Designing a minibinder against the DNA repair protein RadC

Target, RadC from Pseudomonadota: MSASNKVADTTPSALAQYASIQDDPLIREAIRLLEKRIFKRGTKLSGPDGARDYLRLKLAGEALEVFAVLFLDTKHHVIAYEPMFHGTIDGASVYPRAVLKRAIEHNCSAVIFAHNHPSGTTKPSHADKEITSRLKSVLELVDVRVLDHFIVGKGTPFSFAETGLL

Starting binder: MTREEKKEIVREVHKLADKGLDTGNIKALRELPSIAKEFGLDPKLVFVGDDVSSDEVVDHFEKNATKSVDDLIEKFLKVIKKYKNQ

Co-folded model of the target and the binder:
């Protein structure tokens, strides 16, 4: 009857398999080292490549769409990374008040947005453009600057700033 | 203007700001952050109503505003009245 000891329970959950990318000791160490450099006082984010690499690593293993915010201080040092919305990302699932309240709590001066497309496409949708514009308008009310929005998929993440969409 | 009157108007500022954000009608509220900035204050103070008491906000205004706090509160009140019926 009781066959569920550690060895007999051999079927890993689907969540455990997908979570293992984020729990892989080597990937966790790479993230930890990047966070140590990015969050180090006196070191600012050195252009879009640093943020792109970090956000690609943080979002690469996500099975669902995740919308995340990187909060920056006046010198563009990273204060925090927060995955804020999960599931299908569209205008009804991204809440500007929630983003604004977190920006206030962190007392940030700038943000970078990122979200992943599990399909692998890095091309922004119409909804992605609308959400970005709306968040920018809300954050401007409190002098918080949107520096970029990255879309993470297969290959190099798409940058709104580098393509003129910001 | 009494301290209790200042606190009530601050609470009304926060309610108006939260309502505008919740309904998506932020165009009606751009004046509130501009008033805060005119008085040397961080515009984020308009949106802190859930996390900071009106007592603390009024105390912050008294310590940090670069002009009369009574004038600041009166400007907020005018905006509240302007958008209350819209």
């Amino acid at each position: 009857m009781s066959a569920s000891n550690k060895v007999a329970d051999t079927t890993p959950s689907a969540l455990a398999q997908y979570a293992s990318i984020q729990d892989d000791p080597l990937i966790r160490e790479a993230i930890r080292l990047l966070e140590k450099r990015i969050f180090k006082r006196g070191t600012k984010l050195s252009g879009p490549d640093g943020a792109r690499d970090y956000l690609r690593l943080k979002l690469a293993g996500e099975a669902l769409e995740v919308f995340a915010v990187l909060f920056l201080d006046t010198k563009h040092h990273v204060i925090a990374y927060e995955p804020m919305f999960h599931g299908t990302i569209d205008g009804a699932s991204v809440y500007p008040r929630a983003v604004l309240k977190r920006a206030i709590e962190h007392n940030c001066s700038a943000v970078i947005f990122a979200h992943n497309h599990p399909s692998g496409t890095t091309k922004p949708s119409h909804a992605d453009k609308e959400i970005t514009s709306r968040l920018k308008s809300v954050l401007e009310l409190v002098d918080v600057r949107v520096l970029d929005h990255f879309i993470v998929g297969k290959g190099t993440p798409f940058s709104f700033a580098e393509t003129g969409l910001l | 203007m009494t301290r209790e009157e200042k606190k009530e108007i601050v609470r009304e500022v926060h309610k108006l700001a939260d309502k505008g954000l919740d309904t998506g009608n932020i165009k009606a509220l751009r004046e509130l952050p501009s008033i805060a900035k005119e008085f040397g204050l961080d515009p984020k103070l308009v949106f802190v109503g859930d996390d900071v008491s009106s007592d603390e906000v009024v105390d912050h205004f008294e310590k940090n505003a670069t002009k009369s706090v009574d004038d600041l509160i009166e400007k907020f009140l005018k905006v509240i009245k302007k958008y209350k019926n819209q």

Every structure and binding outcome here is predicted by computation, and none has been measured.

1. Problem: In the starting binder, the first baseline, loop residue Asp50 forms salt bridges with target Arg97 and Lys101. What does D50T do? Solution: Predicted binding is reduced, and the variant cannot be placed reliably on the target. A neutral threonine probably cannot replace a carboxylate between two positive side chains. Asp50 stays.

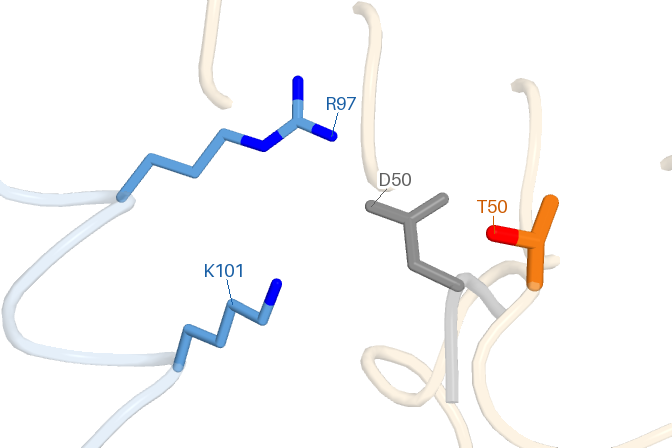
D50T beside target Arg97 and Lys101, with the old side chain gray, the new one orange and target residues blue. Each close-up shows one of several predicted models, with close polar atoms joined by dashes; only those that persist from model to model count as bonds in the text.

2. Problem: Binder Asp18 in helix 1 pairs with target Arg97. In helix 3, Pro43 touches target Val142, while Lys44 lies against Ile104 and Val142 and hydrogen-bonds to the Cys108 backbone. How do D18V, P43K and K44V fare together? Solution: They are strongly disfavored by the calculation, which finds no dependable binding mode. Losing the salt bridge and lysine's reach may both matter, but the effects cannot be separated. The baseline stands.

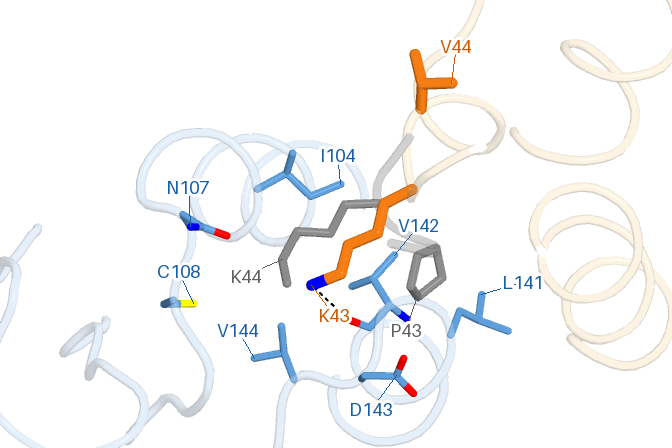
P43K and K44V near target Ile104, Cys108 and Val142.

3. Problem: D18N removes the binder charge that pairs with target Arg97, while V57I in helix 4 and E74K in helix 5 alter residues with no lasting target contact. What follows? Solution: The set is predicted to impair binding and is dropped. The binder's placement becomes uncertain. Asparagine's inability to form a salt bridge is a plausible cause, though the other mutations may contribute.

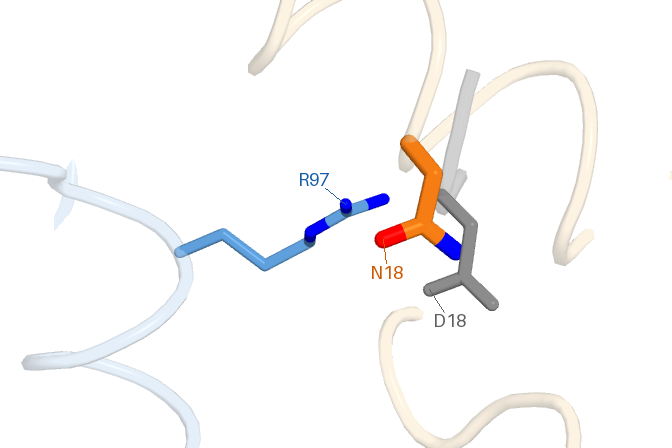
D18N beside target Arg97.

4. Problem: Binder Ile26, in helix 2, has no consistent contact with the target. What does I26M do? Solution: Predicted affinity rises sharply, and I26M enters the baseline. Met26 rests against target Ser137 and Leu141. Its longer, flexible side chain probably reaches a helical surface that the branched isoleucine cannot.

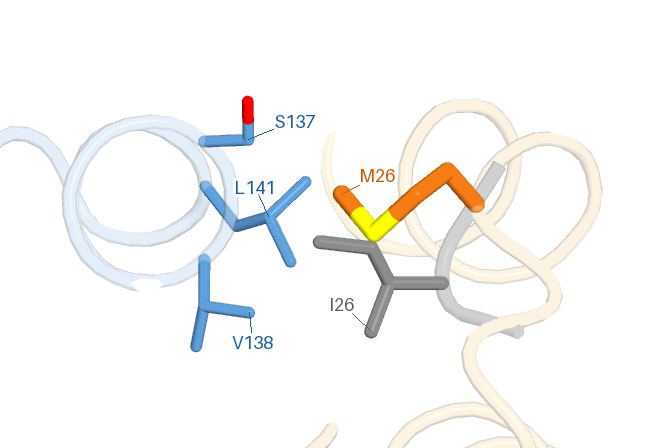
I26M near target Ser137, Val138 and Leu141, with the old binder overlaid on the new pose.

5. Problem: In binder helix 2, Pro33 grazes target Leu141 and Lys37 pairs with target Asp143. Binder Asp50 bridges target Arg97 and Lys101. What comes of P33F, K37N and D50L? Solution: Predicted binding is greatly reduced, so none is kept. No trustworthy complex emerges. Removing salt bridges at two separate sites is a likely cost, and phenylalanine's bulk could add to it.

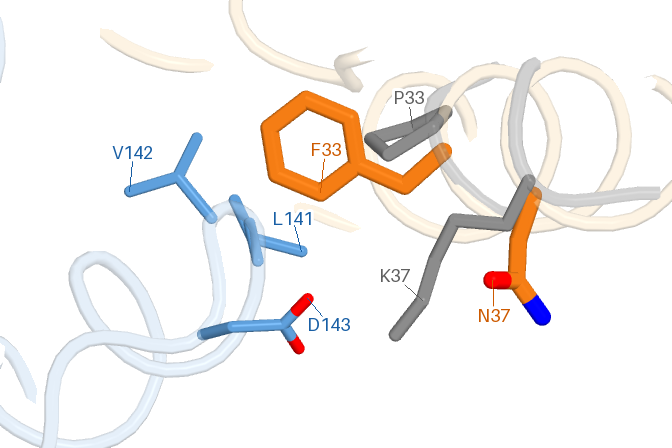
P33F and K37N near target Leu141, Val142 and Asp143, with the variant overlaid on the baseline pose.

6. Problem: Binder Leu21, in helix 1, touches target Arg97, Leu100 and Val138, and its backbone hydrogen-bonds to Arg134. Binder Met26 meets target Ser137 and Leu141, while His60 in helix 4 has no regular partner. How do L21W, M26T and H60W fare? Solution: This step is expected to hurt badly, and the baseline holds. With no reliable structure to inspect, one can only infer that Trp21 may crowd its site or that Thr26 falls short of the target.

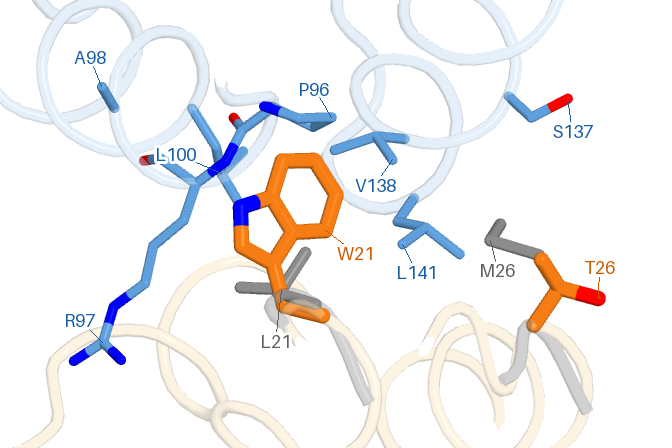
L21W and M26T near target Arg97, Leu100, Ser137 and Leu141, overlaid on the baseline pose.

7. Problem: Binder loop residue Asp51 only brushes target Lys101. Neither Val48 in the same loop nor Glu56 in helix 4 holds a target contact. What do V48M, D51M and E56Q do? Solution: Predicted binding is improved, and all three are carried forward. Met48 reaches target Ile104, Met51 lies along Lys101, Ile104 and Glu105, and Gln56 remains unengaged. Added nonpolar contact and one less negative charge near target Glu105 may explain the gain, though no mutation is isolated.

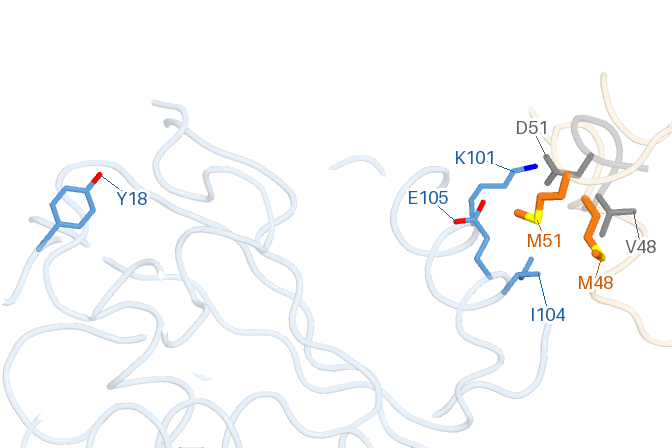
D51M and V48M with target Tyr18, Lys101, Ile104 and Glu105.

8. Problem: Binder Pro33 makes only glancing contact with target Leu141. What happens with P33V? Solution: The mutation is favored by the calculation and joins the baseline. Val33 sits against target Leu141, and binder Met26 gains contact with target Val138. A compact nonpolar side chain seems to fill this space well, and replacing proline may also steady helix 2.

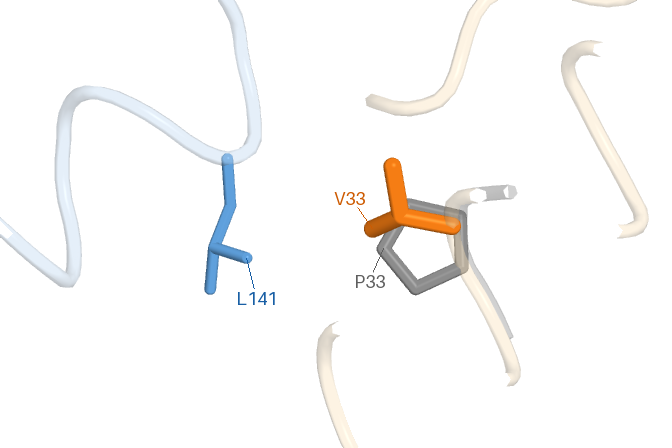
P33V beside target Leu141.

9. Problem: Binder Leu21 touches target Arg97, Leu100 and Val138, and Arg30 in helix 2 skims target Ser137 and Leu141. Binder Phe47, in helix 3, covers target Leu100, Leu141 and Val142, with a backbone hydrogen bond to Lys101. What about L21F, R30S and F47L? Solution: Predicted affinity falls steeply, and the set is discarded. Phe21 keeps leucine's partners and Ser30 still skims Leu141, but Leu47 retains only Leu141. Binder Met48 spreads onto target Arg97, Leu100 and Lys101, apparently without compensating. Both the larger residue at 21 and the smaller one at 47 may be costly.

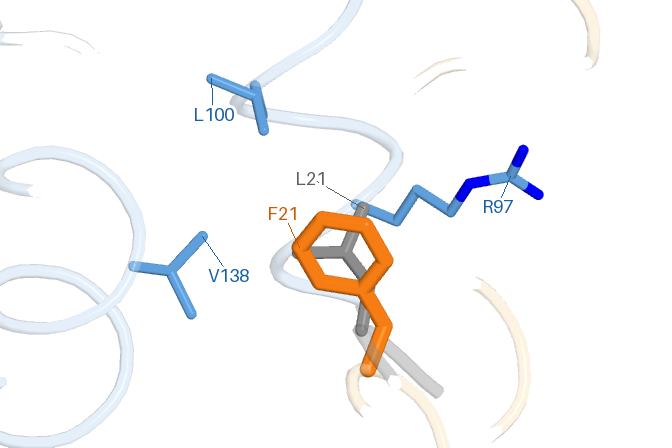
L21F among target Arg97, Leu100 and Val138.

10. Problem: Binder Met48 leans on target Ile104. Does M48I change anything? Solution: Predicted binding is essentially unchanged, and the baseline keeps Met48. Isoleucine also reaches Ile104, suggesting that either hydrophobic shape serves here.

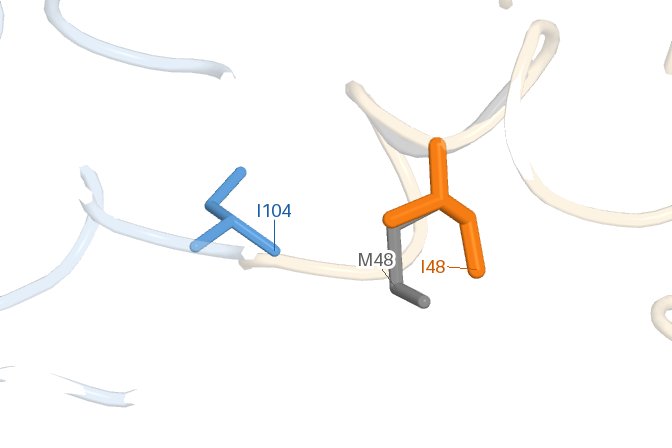
M48I beside target Ile104.

11. Problem: Binder Leu21 nestles among target Arg97, Leu100 and Val138. What does L21F do alone? Solution: It is predicted to impair binding severely, so Leu21 stays. Phe21 touches the same residues, so the contacts do not explain the loss. The rigid ring may fit poorly in a leucine-sized space, which could also account for step 9.

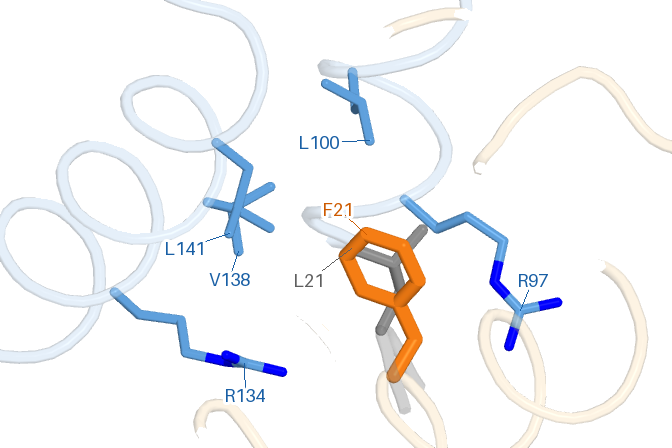
L21F with target Arg97, Leu100, Arg134, Val138 and Leu141.

12. Problem: Binder Leu21 meets target Arg97, Leu100 and Val138, Leu29 in helix 2 meets target Leu141, and Met51 spans target Lys101, Ile104 and Glu105. How do L21I, L29F and M51V fare? Solution: The calculation strongly disfavors them, leaving the baseline as it is. Phe29 and Val51 keep the same partners, while Ile21 trades target Leu100 for Pro96 and adds a backbone hydrogen bond to Arg134. Despite some gains elsewhere, binder Phe47 loses target Leu100 and Leu141, and Met26 loses Ser137. The altered shapes may unseat the hydrophobic center of the interface.

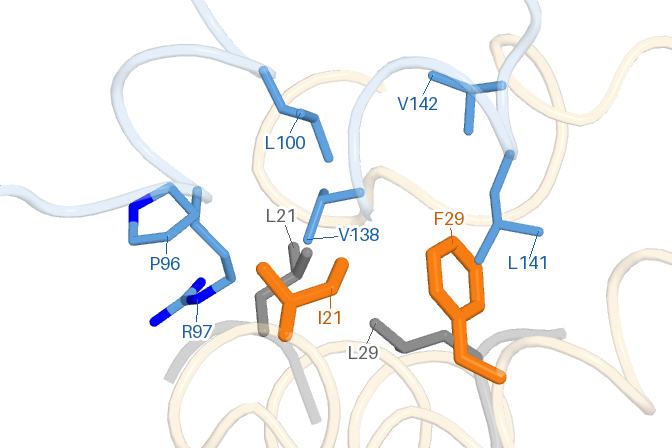
L21I and L29F near target Pro96, Arg97, Leu100, Val138 and Leu141.

13. Problem: Binder Phe47 covers target Leu100, Leu141 and Val142. Binder Met48 and Met51 share target Ile104, and Met51 also touches Lys101 and Glu105. What results from F47L, M48G and M51R? Solution: Predicted binding is much reduced, and none is adopted. Leu47 touches target Leu100 and Ile104 but neither Leu141 nor Val142. Gly48 offers only a backbone hydrogen bond to Lys101, and Arg51 engages only Glu105. Lost nonpolar surface probably outweighs the new polar contacts.

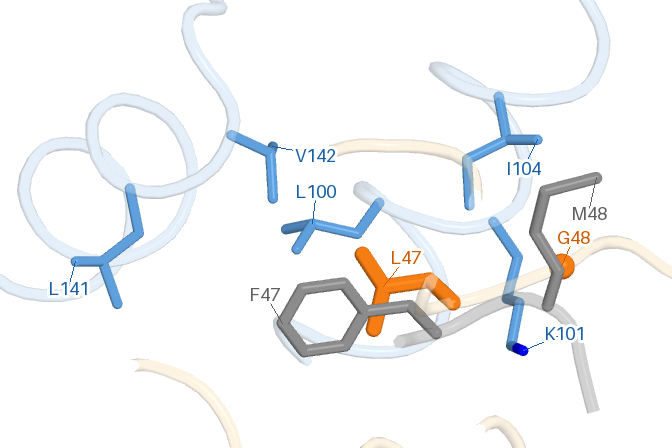
F47L and M48G near target Leu100, Lys101, Ile104, Leu141 and Val142.

14. Problem: Binder Asp22, in helix 1, forms a salt bridge with target Arg97, while Leu21 and Phe47 cover the patch around target Leu100. What do L21F, D22K and F47I do? Solution: Predicted affinity falls, and the baseline is retained. Lys22 disengages, plausibly repelled by Arg97, and binder Asp50 pairs with that arginine instead. Phe21 swaps target Val138 for Leu141, the only partner Ile47 keeps. Why the loss is milder than with L21F alone is unclear.

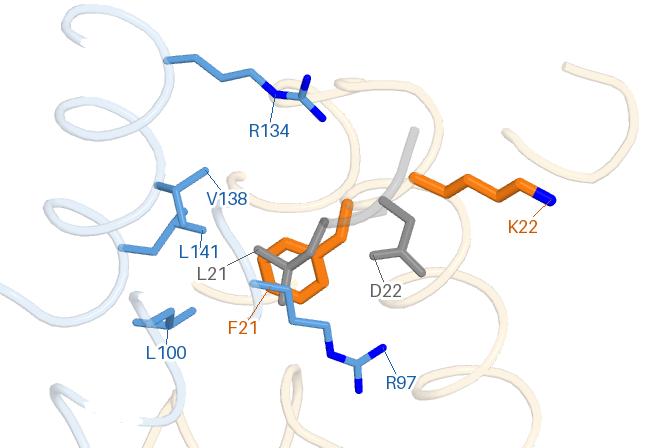
L21F and D22K near target Arg97, Leu100, Val138 and Leu141.

15. Problem: Binder Met26 contacts target Ser137, Val138 and Leu141, Val33 also touches Leu141, and loop residue Gly49 brushes target Lys101. What is the effect of M26W, V33I and G49D? Solution: They are expected to hurt greatly and are set aside. The prediction settles on no clear arrangement. Tryptophan may be too bulky, or the loop may need glycine's flexibility, but this step cannot assign blame.

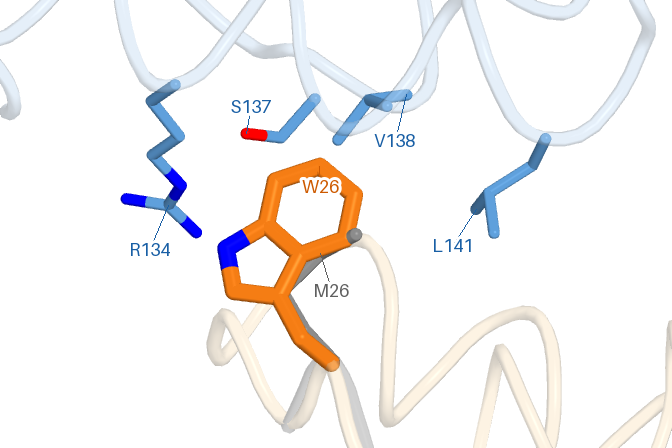
M26W near target Arg134, Ser137, Val138 and Leu141, overlaid on the baseline pose.

16. Problem: Binder Pro43, in helix 3, lightly contacts target Leu141, Val142 and Asp143. What does P43F do? Solution: Predicted binding is reduced, so Pro43 remains. Phe43 settles against target Val142, but binder Val33 loses Leu141 and binder Lys37 loses its salt bridge to Asp143. The ring probably gains its contact by displacing helix 2 from the target.

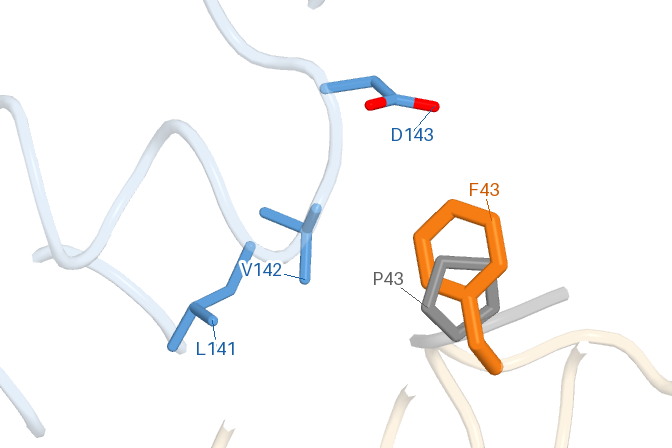
P43F beside target Leu141, Val142 and Asp143.

The best design overall carries I26M, P33V, V48M, D51M and E56Q, and its predicted binding is greatly improved over the start, with a confidently modelled interface.

Final binder: MTREEKKEIVREVHKLADKGLDTGNMKALRELVSIAKEFGLDPKLVFMGDMVSSDQVVDHFEKNATKSVDDLIEKFLKVIKKYKNQ

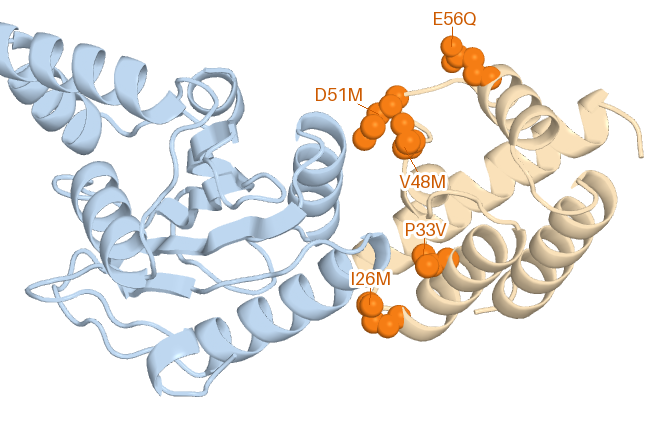
The final complex, with the target pale blue, the binder pale orange and side chains that differ from the start as orange spheres.

Against RadC, the predictions favor a binder that covers the nonpolar patch formed by target Leu100, Ile104, Val138, Leu141 and Val142. Binder Leu21 and Phe47 occupy its center. Leucine is clearly preferred to phenylalanine at 21, whereas the case for an aromatic ring at 47 rests on combined mutations. Flexible Met26 and compact Val33 are each favored individually, and join Leu29 around target Leu141. In the binder loop, methionine or isoleucine at 48, together with Met51, covers target Ile104.

Around that patch, the predictions favor complementary charges: acidic binder residues at 18, 22 and 50 facing target Arg97 and Lys101, and Lys37 facing target Asp143. They argue against phenylalanine at 21 or 43 and against neutralizing Asp50. Less directly, they also argue against removing the other paired charges, shrinking Phe47, or putting a very short or very bulky side chain at 26.